The target is an LpdD-like chaperone-like domain-containing protein from Paenibacillus sp. CAA11, and the chain shown may be only one domain of it. The binder is an antibody Fv, a heavy chain variable domain (HC) paired with a light chain variable domain (LC). Every structure here is computed, and every effect on binding rests on a calculated interface score, not on an experiment.

Target sequence: MSRFEDLKLEVHQVGQDMLFLLTGGKSHIGAATTAYLTDGVVHVHTSSVPGHKEYTLTAELARKAASALGTTVTVIMGIHYDHLGMDDIEEIAWRTAELMNGYLMN

Starting binder sequence: VH: QVQLVQSGAEVKKPGASVKVSCKASGYSSRIHGIHWVRQAPGQRLEWMGWIKKYDDKIKYSQKFQGRVTITRDTSASTAYMELSSLRSEDTAVYYCAGESASGAALGAMDYWGQGTLVTVSS VL: DIQMTQSPSTLSASVGDRVTITCRASQSIKKFLAWYQQKPGKAPKLLIYDANFLQSGVPSRFSGSGSGTEFTLTISSLQPDDFATYYCQQSFQSTLTFGQGTKVEIK

Co-folded model of the target and the binder:
Amino acid sequence: MSRFEDLKLEVHQVGQDMLFLLTGGKSHIGAATTAYLTDGVVHVHTSSVPGHKEYTLTAELARKAASALGTTVTVIMGIHYDHLGMDDIEEIAWRTAELMNGYLMN
Amino acid sequence: QVQLVQSGAEVKKPGASVKVSCKASGYSSRIHGIHWVRQAPGQRLEWMGWIKKYDDKIKYSQKFQGRVTITRDTSASTAYMELSSLRSEDTAVYYCAGESASGAALGAMDYWGQGTLVTVSS
Amino acid sequence: DIQMTQSPSTLSASVGDRVTITCRASQSIKKFLAWYQQKPGKAPKLLIYDANFLQSGVPSRFSGSGSGTEFTLTISSLQPDDFATYYCQQSFQSTLTFGQGTKVEIK
């Protein structure tokens, strides 16, 4: 059993666009990325809280989701756990990507 | 740098088994899954199965189910593929391949071993 | 299993040509498609993932497009290093499959 099994993805529609919220542990918003398409090219803008760089996957996931869905998306991460090592940070990255990919595959 | 180094070429008789090793060196934590892919001479790439890093879930190609066993030794950063009941059509180069650590590029194999030639002849 | 069919099987081209290779899936794989380059005696090299994202270190003359069941790899101006066999691969199912390959040969 992974200590990160409480990681979850919430999905909200904003008209034709999508908002994705990834949370886990003592949830504190650390980063958000909006991705949008112009002439088939995906553009991203990221806002981050200082000191939260271990969870800054929002750009990668937002770019992928916008490309896959063909629409504007915002991905927000509010993930916080105490005493993370490097292996833990990589597991969180993998599990959040798995959640997004699972959604995009449906 | 992640490198995947495979065991050497093998010659086997029909009905035998072969076990190919794949050792990850460098930052082995950067690989979330090890895939096994084979290629017979002049033929397409053929996916055999994979093992995931974090939950040890294993998936096998239907074609190889029952003959292939994929395992991992995390203390040695090594994955193994064993193929049993070998036939002449199992003559191929066997590759191990790794997905990147991010997981966002699901199933894309960014790191490849050098390949292991397995020859099955009577 | 999802069957992946490439066309053409073999393509003759000259340096400088625009080369287009297609890949068809037997059912929708959305954008879960990768492209690989393989030279004789070498392991495959990842070029494109998620249908249209270029892998790091891959020249910008390579591009990918498509969604659903139809996908294209394009080489905008063929270089001598690009004569190779190209494979598509789906990862939409938990059981992955490759196309049969497209060999790009010198004309």

Residues are numbered sequentially along each chain, not by an antibody scheme.

The site is mostly helical. One part is acidic, with target Asp87, Glu90, Glu91 and Glu98 around the exposed ring of Trp94. Another is basic, with target Arg63 and Lys64 close to Ser67 and Ala68. Near the C-terminus, target Asn101, Leu104 and Met105 add a more apolar surface. In the starting model, the heavy chain covers the acidic part and reaches Asn101, while the light chain covers the basic part and the C-terminal end.

## Trial 1: LC Phe53 and LC Phe92

This trial puts valine in place of LC Phe53, in CDR2, and tyrosine in place of LC Phe92, in CDR3. Phe53 lies against target Arg63, Lys64 and Ser67; Phe92 rests on target Met105.

All told, the valine-53, tyrosine-92 variant is predicted to bind the target more weakly, and the starting binder remains the working design. Val53 keeps no lasting contact with the target, while Tyr92 still covers Met105. Elsewhere, HC Gly103 loses its backbone hydrogen bond to target Asn101, and HC Leu106 moves from Met105 to Ala97. Valine's smaller side chain may be part of the reason, but the pair cannot be separated here.

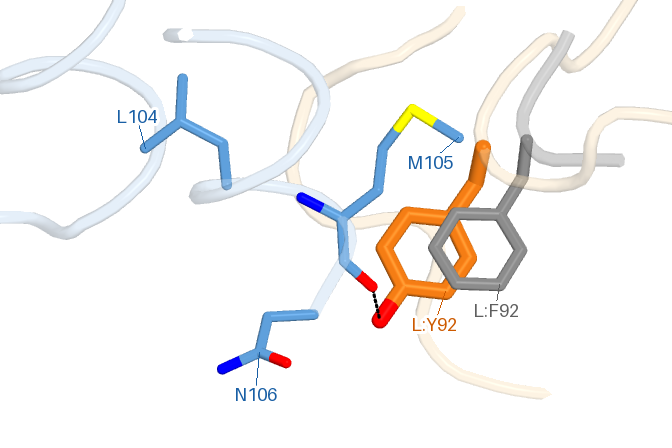
Close-up of tyrosine in place of LC Phe92 near target Leu104, Met105 and Asn106, with the old side chain gray, the new one orange and the target's residues blue. Throughout, dashed lines are the polar contacts of just the one model drawn; only those that persist from model to model count as bonds in the text.

## Trial 2: HC Tyr54

Here lysine stands in place of HC Tyr54, in CDR2. The tyrosine lies against target Glu91 and Trp94.

Evaluated with lysine at HC 54, this binder is predicted to bind more weakly than the working design, which stays unchanged. Lys54 holds no stable contact, even with acidic residues nearby. The likely reason is the loss of the aromatic ring beside Trp94, which a positive charge does not appear to replace.

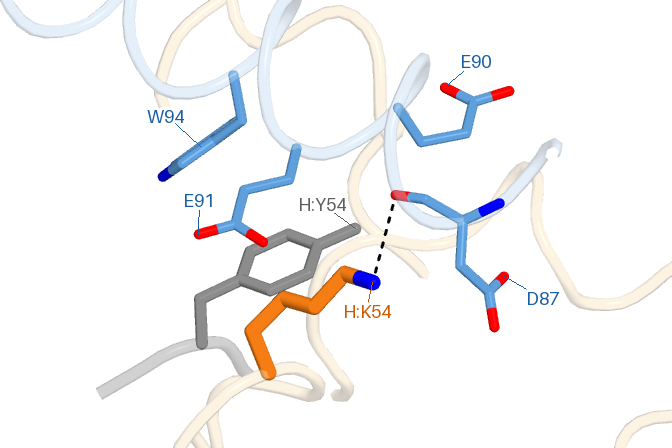
Close-up of lysine in place of HC Tyr54, with target Asp87, Glu90, Glu91 and Trp94.

## Trial 3: LC Phe32 and LC Phe92

Two substitutions come together: tyrosine in place of LC Phe32, in CDR1, and isoleucine in place of LC Phe92. Phe32 sits on target Leu104 and Met105, and Phe92 on Met105.

The tyrosine-32, isoleucine-92 variant's predicted engagement with the target fades sharply, and the working design stands. Tyr32 keeps Met105 and gains a hydrogen bond to its backbone, but no longer covers Leu104. Ile92 only grazes Met105. The backbone hydrogen bonds from HC Gly103 to Asn101 and from HC Ala104 to Lys64 also disappear. Loss of aromatic surface at position 92 may contribute, though the two changes are not isolated.

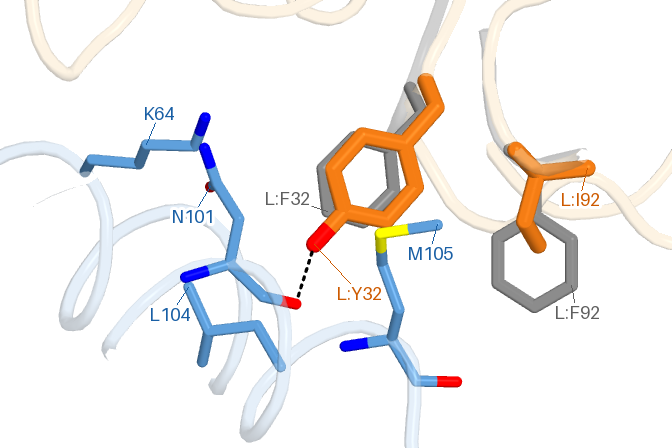
Close-up of tyrosine in place of LC Phe32 and isoleucine in place of LC Phe92, with target Lys64, Asn101, Leu104 and Met105.

## Trial 4: LC Phe32 and LC Phe92

The same two positions change again, now to arginine in place of LC Phe32 and tryptophan in place of LC Phe92. The phenylalanines make the contacts just described, with Leu104 and Met105.

With arginine at LC 32 and tryptophan at LC 92, the mutant is classed by prediction as strongly affinity-reducing, and it is not carried forward. The model does not place this variant reliably, so there are no new contacts to interpret. One plausible factor is the charge that arginine brings to a largely apolar spot.

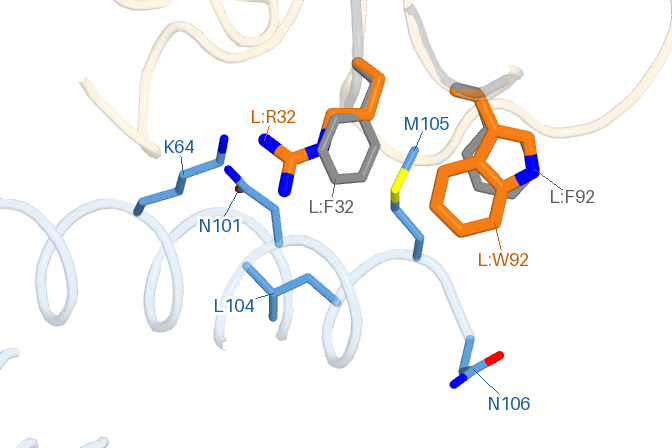
Close-up of arginine in place of LC Phe32 and tryptophan in place of LC Phe92, laid onto the earlier design's pose, with target Lys64, Asn101, Leu104, Met105 and Asn106.

## Trial 5: HC Lys52 and HC Tyr54

In heavy-chain CDR2, arginine goes in place of HC Lys52 and phenylalanine in place of HC Tyr54. Lys52 forms a salt bridge with target Glu98 and lies against Trp94; Tyr54 covers Glu91 and Trp94.

Shown here is the binder carrying arginine-52 and phenylalanine-54, which is predicted to outperform the previous best in binding the target. It becomes the working design. Arg52 keeps the salt bridge but not the contact with Trp94, while Phe54 covers Glu91, Trp94 and now Arg95. LC Phe32 also reaches Asn101. A less polar ring may suit Trp94 well, but the gain belongs to the pair.

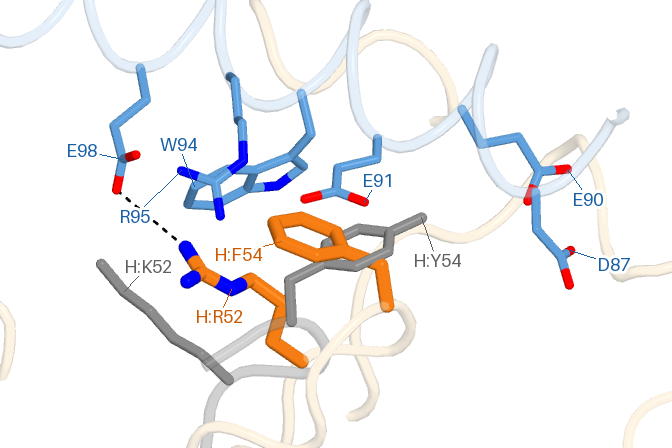
Close-up of phenylalanine in place of HC Tyr54 and arginine in place of HC Lys52, with target Asp87, Glu90, Glu91, Trp94, Arg95 and Glu98.

## Trial 6: LC Asp50 and LC Phe53

Light-chain CDR2 takes tryptophan in place of LC Asp50 and histidine in place of LC Phe53. Asp50 forms a salt bridge with target Lys64, and Phe53 lies over Arg63, Lys64 and Ser67.

All told, the tryptophan-50, histidine-53 variant is predicted to bind the target far more weakly, so the working design is kept. Its pose is too uncertain to read contacts from. Tryptophan has no negative charge to pair with Lys64, which may account for some of the loss.

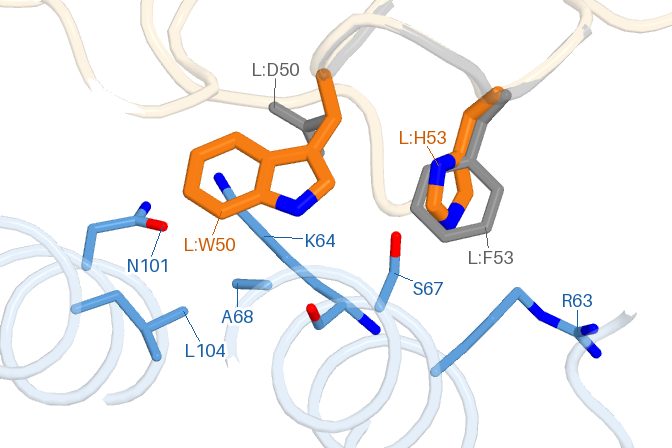
Close-up of tryptophan in place of LC Asp50 and histidine in place of LC Phe53, laid onto the earlier design's pose, with target Arg63, Lys64, Ser67, Ala68, Asn101 and Leu104.

## Trial 7: LC Phe92

Tyrosine in place of LC Phe92 is now tested alone, on the design with HC Arg52 and HC Phe54. Phe92 still rests on target Met105.

Evaluated with tyrosine at LC 92, this binder is predicted to bind much more weakly than the working design, which does not change. Tyr92 stays on Met105 and even gains a hydrogen bond to its backbone. HC Leu106, however, leaves Met105 for Ala97 and Glu98. The added hydroxyl may disturb an apolar cluster around Met105, though the direct contacts alone do not explain so large a drop.

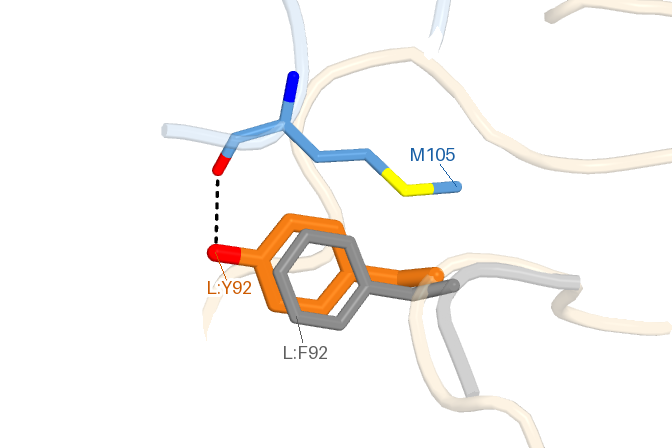
Close-up of tyrosine in place of LC Phe92, with target Met105.

## Trial 8: HC Leu106 and LC Ser91

Valine replaces HC Leu106, in CDR3, and aspartate replaces LC Ser91, also in CDR3. Leu106 lies against target Asn101 and Met105; Ser91 makes only slight contact with Met105.

The valine-106, aspartate-91 variant's engagement with the target is predicted to fade markedly, and the working design holds. Val106 touches Ala97 instead of Asn101 and Met105. Asp91 remains at the edge of Met105, and HC Tyr27 picks up Met86. Valine's shorter side chain may cover the site less well, but aspartate's share is unknown.

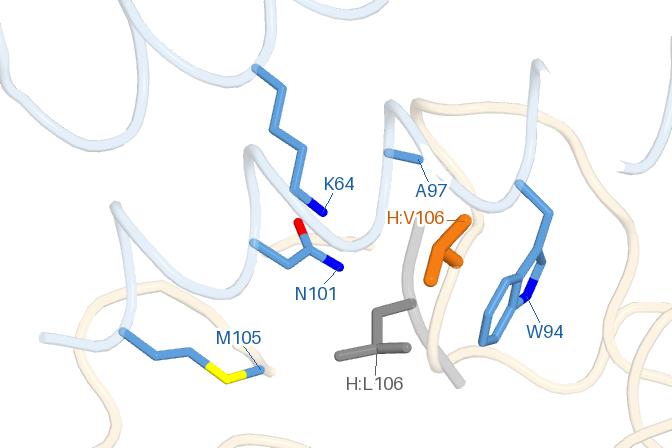
Close-up of valine in place of HC Leu106, with target Lys64, Trp94, Ala97, Asn101 and Met105.

## Trial 9: LC Phe32

Aspartate alone goes in place of LC Phe32. In the working design this phenylalanine covers target Asn101, Leu104 and Met105.

With aspartate at LC 32, the mutant is classed by prediction as strongly affinity-reducing, and the substitution is dropped. No dependable pose emerges. Still, this is a single change, and a small, charged side chain is a likely poor substitute for an aromatic ring beside Leu104 and Met105.

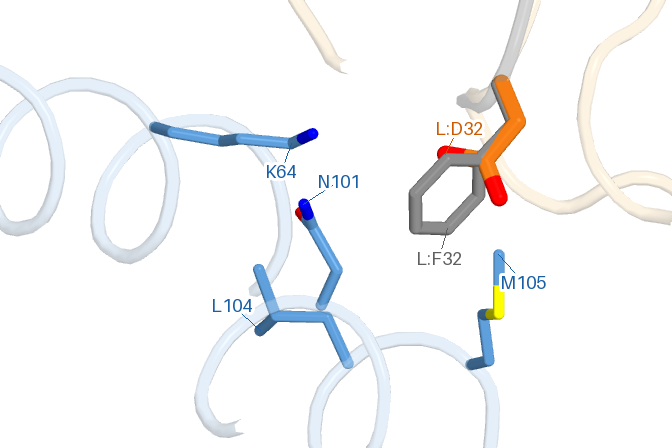
Close-up of aspartate in place of LC Phe32, laid onto the earlier design's pose, with target Lys64, Asn101, Leu104 and Met105.

## Trial 10: LC Phe92

Arginine alone goes in place of LC Phe92, whose ring covers target Met105.

Shown here is the binder carrying arginine-92, which is predicted to underperform the working design in binding the target, so Phe92 stays. Arg92 forms a hydrogen bond to the backbone of Met105 but no longer covers its side chain. LC Lys30 loses its own bond to that backbone, LC Phe32 loses Asn101, and LC Phe53 loses Lys64. A polar contact seems not to make up for the lost apolar one.

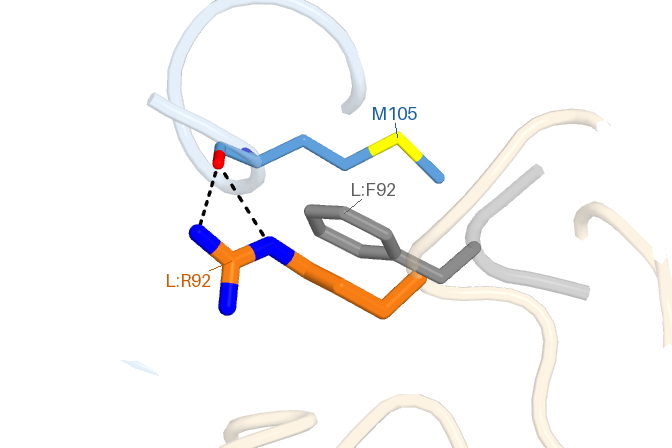
Close-up of arginine in place of LC Phe92, with target Met105.

## Trial 11: HC Ala105 and LC Asn52

Isoleucine goes in place of HC Ala105, in CDR3, and phenylalanine in place of LC Asn52, in CDR2. Both old residues sit at the margin: Ala105 has a glancing contact with target Lys64, and Asn52 with Ser67.

All told, the isoleucine-105, phenylalanine-52 variant is predicted to bind the target far more weakly, and the working design is retained. The model gives no trustworthy placement. Both new side chains are bulkier, so crowding is possible at either position, but nothing here shows which matters.

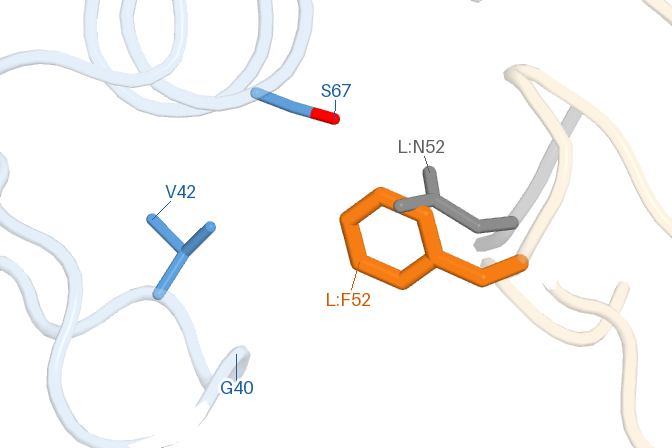
Close-up of phenylalanine in place of LC Asn52, with target Gly40, Val42 and Ser67.

## Trial 12: LC Lys31 and LC Phe32

Light-chain CDR1 takes aspartate in place of LC Lys31 and valine in place of LC Phe32. Lys31 hydrogen-bonds to target Ser67, and Phe32 covers Asn101, Leu104 and Met105.

Evaluated with aspartate-31 and valine-32, this binder is predicted to bind much more weakly than the working design, which carries on. Again the pose is unreliable. Valine offers less surface than phenylalanine and no aromatic ring, a plausible part of the loss, while the effect of reversing the charge at position 31 cannot be separated.

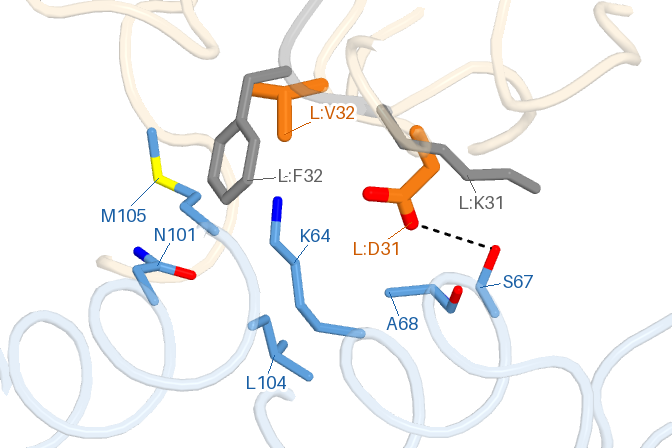
Close-up of valine in place of LC Phe32 and aspartate in place of LC Lys31, with target Lys64, Ser67, Ala68, Asn101, Leu104 and Met105.

## Trial 13: HC Ser29 and HC His32

Heavy-chain CDR1 takes phenylalanine in place of HC Ser29 and serine in place of HC His32. Ser29 only brushes target Glu90; His32 lies against Glu90 and Trp94.

The phenylalanine-29, serine-32 variant's engagement with the target is predicted to intensify, and it becomes the working design. Phe29 covers Met86 and Glu90, while Ser32 keeps Trp94 alone. The new apolar contact with Met86 is a reasonable explanation, although the trial does not separate the two substitutions.

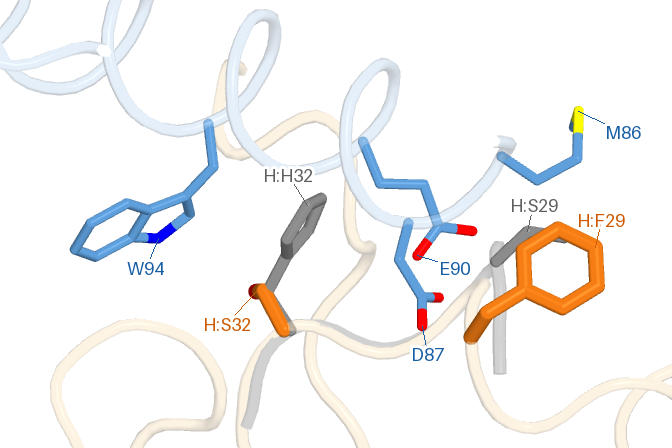
Close-up of phenylalanine in place of HC Ser29 and serine in place of HC His32, with the old binder laid onto the new pose and target Met86, Asp87, Glu90 and Trp94 drawn.

## Trial 14: LC Asn52

Valine alone goes in place of LC Asn52, which has only marginal contact with target Ser67.

With valine at LC 52, the mutant is classed by prediction as affinity-enhancing, and it is the new working design. Val52 itself touches Ser67 as lightly as asparagine did. The differences lie in its neighbors: LC Lys31 now meets Ala68, and LC Phe53 reaches Val42. The benefit may therefore be indirect, since the residue's own contacts do not explain it.

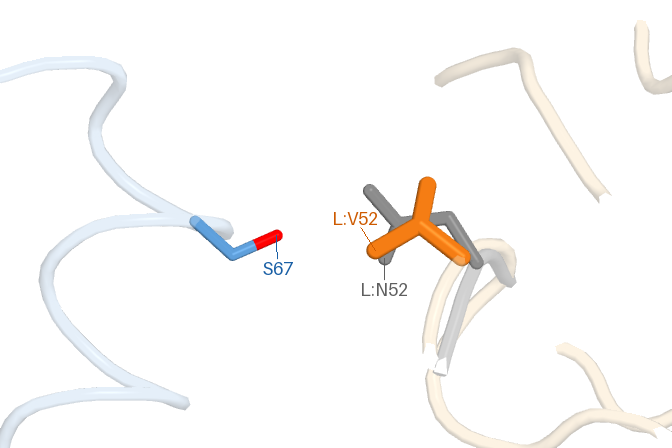
Close-up of valine in place of LC Asn52, with target Ser67.

## Trial 15: HC Ala104

Methionine goes in place of HC Ala104, in CDR3. The alanine's backbone hydrogen-bonds to target Lys64.

Shown here is the binder carrying methionine-104, which is predicted to roughly match the working design in binding the target. Ala104 is therefore kept. Met104 retains the backbone bond and adds contacts with Glu60, Leu61 and Ala97. Meanwhile HC Phe29 loses Met86, and LC Lys31 loses its packing against Ser67 and Ala68. These gains and losses may simply offset each other.

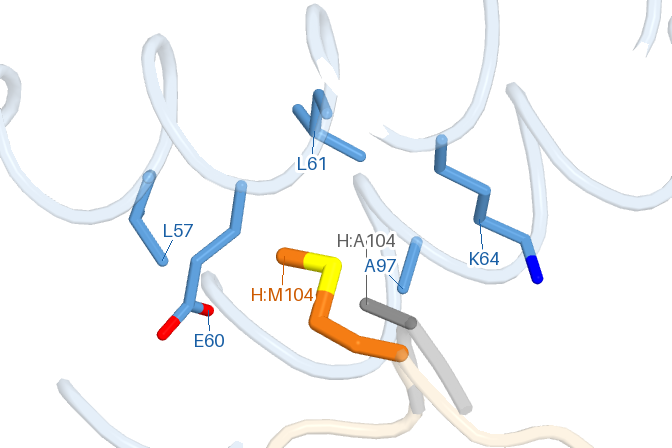
Close-up of methionine in place of HC Ala104, with target Leu57, Glu60, Leu61, Lys64 and Ala97.

## Trial 16: HC Phe54 and LC Phe32

Alanine goes in place of HC Phe54 and isoleucine in place of LC Phe32. Phe54 covers target Glu90, Glu91 and Trp94; Phe32 covers Lys64, Leu104 and Met105.

All told, the alanine-54, isoleucine-32 variant is predicted to bind the target far more weakly, and the working design is unchanged. Its pose cannot be trusted. Both substitutions remove an aromatic ring, which is the likeliest common factor, but their shares remain unknown.

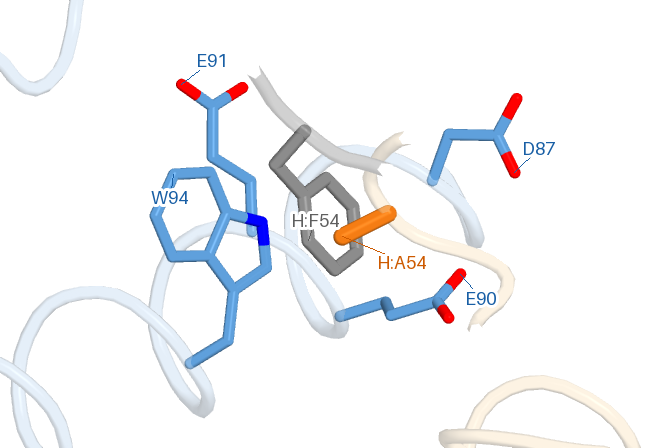
Close-up of alanine in place of HC Phe54, with target Asp87, Glu90, Glu91 and Trp94.

## The best design and what the target wants

The best design is the one from trial 14. It carries HC Phe29, Ser32, Arg52 and Phe54 together with LC Val52, and is predicted to bind far more strongly than the starting binder.

Final binder sequence: VH: QVQLVQSGAEVKKPGASVKVSCKASGYSFRISGIHWVRQAPGQRLEWMGWIRKFDDKIKYSQKFQGRVTITRDTSASTAYMELSSLRSEDTAVYYCAGESASGAALGAMDYWGQGTLVTVSS VL: DIQMTQSPSTLSASVGDRVTITCRASQSIKKFLAWYQQKPGKAPKLLIYDAVFLQSGVPSRFSGSGSGTEFTLTISSLQPDDFATYYCQQSFQSTLTFGQGTKVEIK

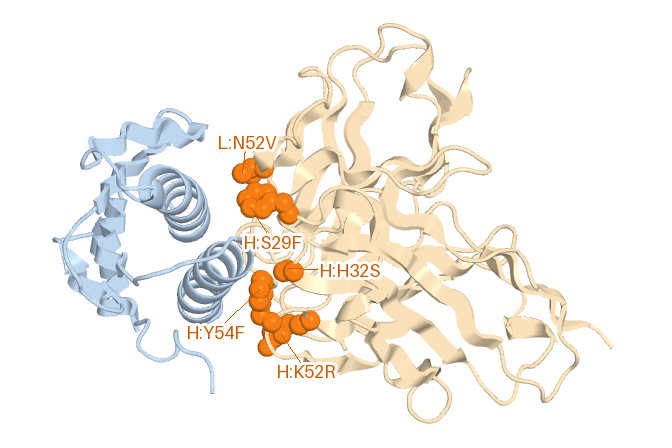
The whole final complex, with the target pale blue, the binder pale orange and the side chains that differ from the start shown as orange spheres.

On the acidic part of the target, the predictions favor an aromatic residue at HC 54 beside Trp94: lysine alone costs binding, and alanine does so in a pair. Phenylalanine there arrives with HC Arg52, whose positive charge pairs with Glu98, so their credit is shared. HC Phe29 with Ser32 is likewise favored only as a pair.

At the C-terminal end, LC Phe32 and LC Phe92 are best left as phenylalanine. Aspartate at 32, and tyrosine or arginine at 92, are each unfavorable alone; the other replacements tried there fail only in combinations. The predictions advise against trading this apolar, aromatic cover for charge or an extra hydrogen bond. HC Leu106 also belongs to this contact, though the evidence against valine is confounded by a second change.

Around Lys64, an acidic residue at LC 50 makes chemical sense, and LC Phe53 provides broad cover. Their replacements lose in pairs, so neither is proven essential. LC Lys31 contacts Ser67 and Ala68, with the same caution. At LC 52, valine is favored alone, while phenylalanine appears only in a losing pair, a hint that modest size suits it. HC 104 tolerates methionine without gain, perhaps because its backbone does the main work.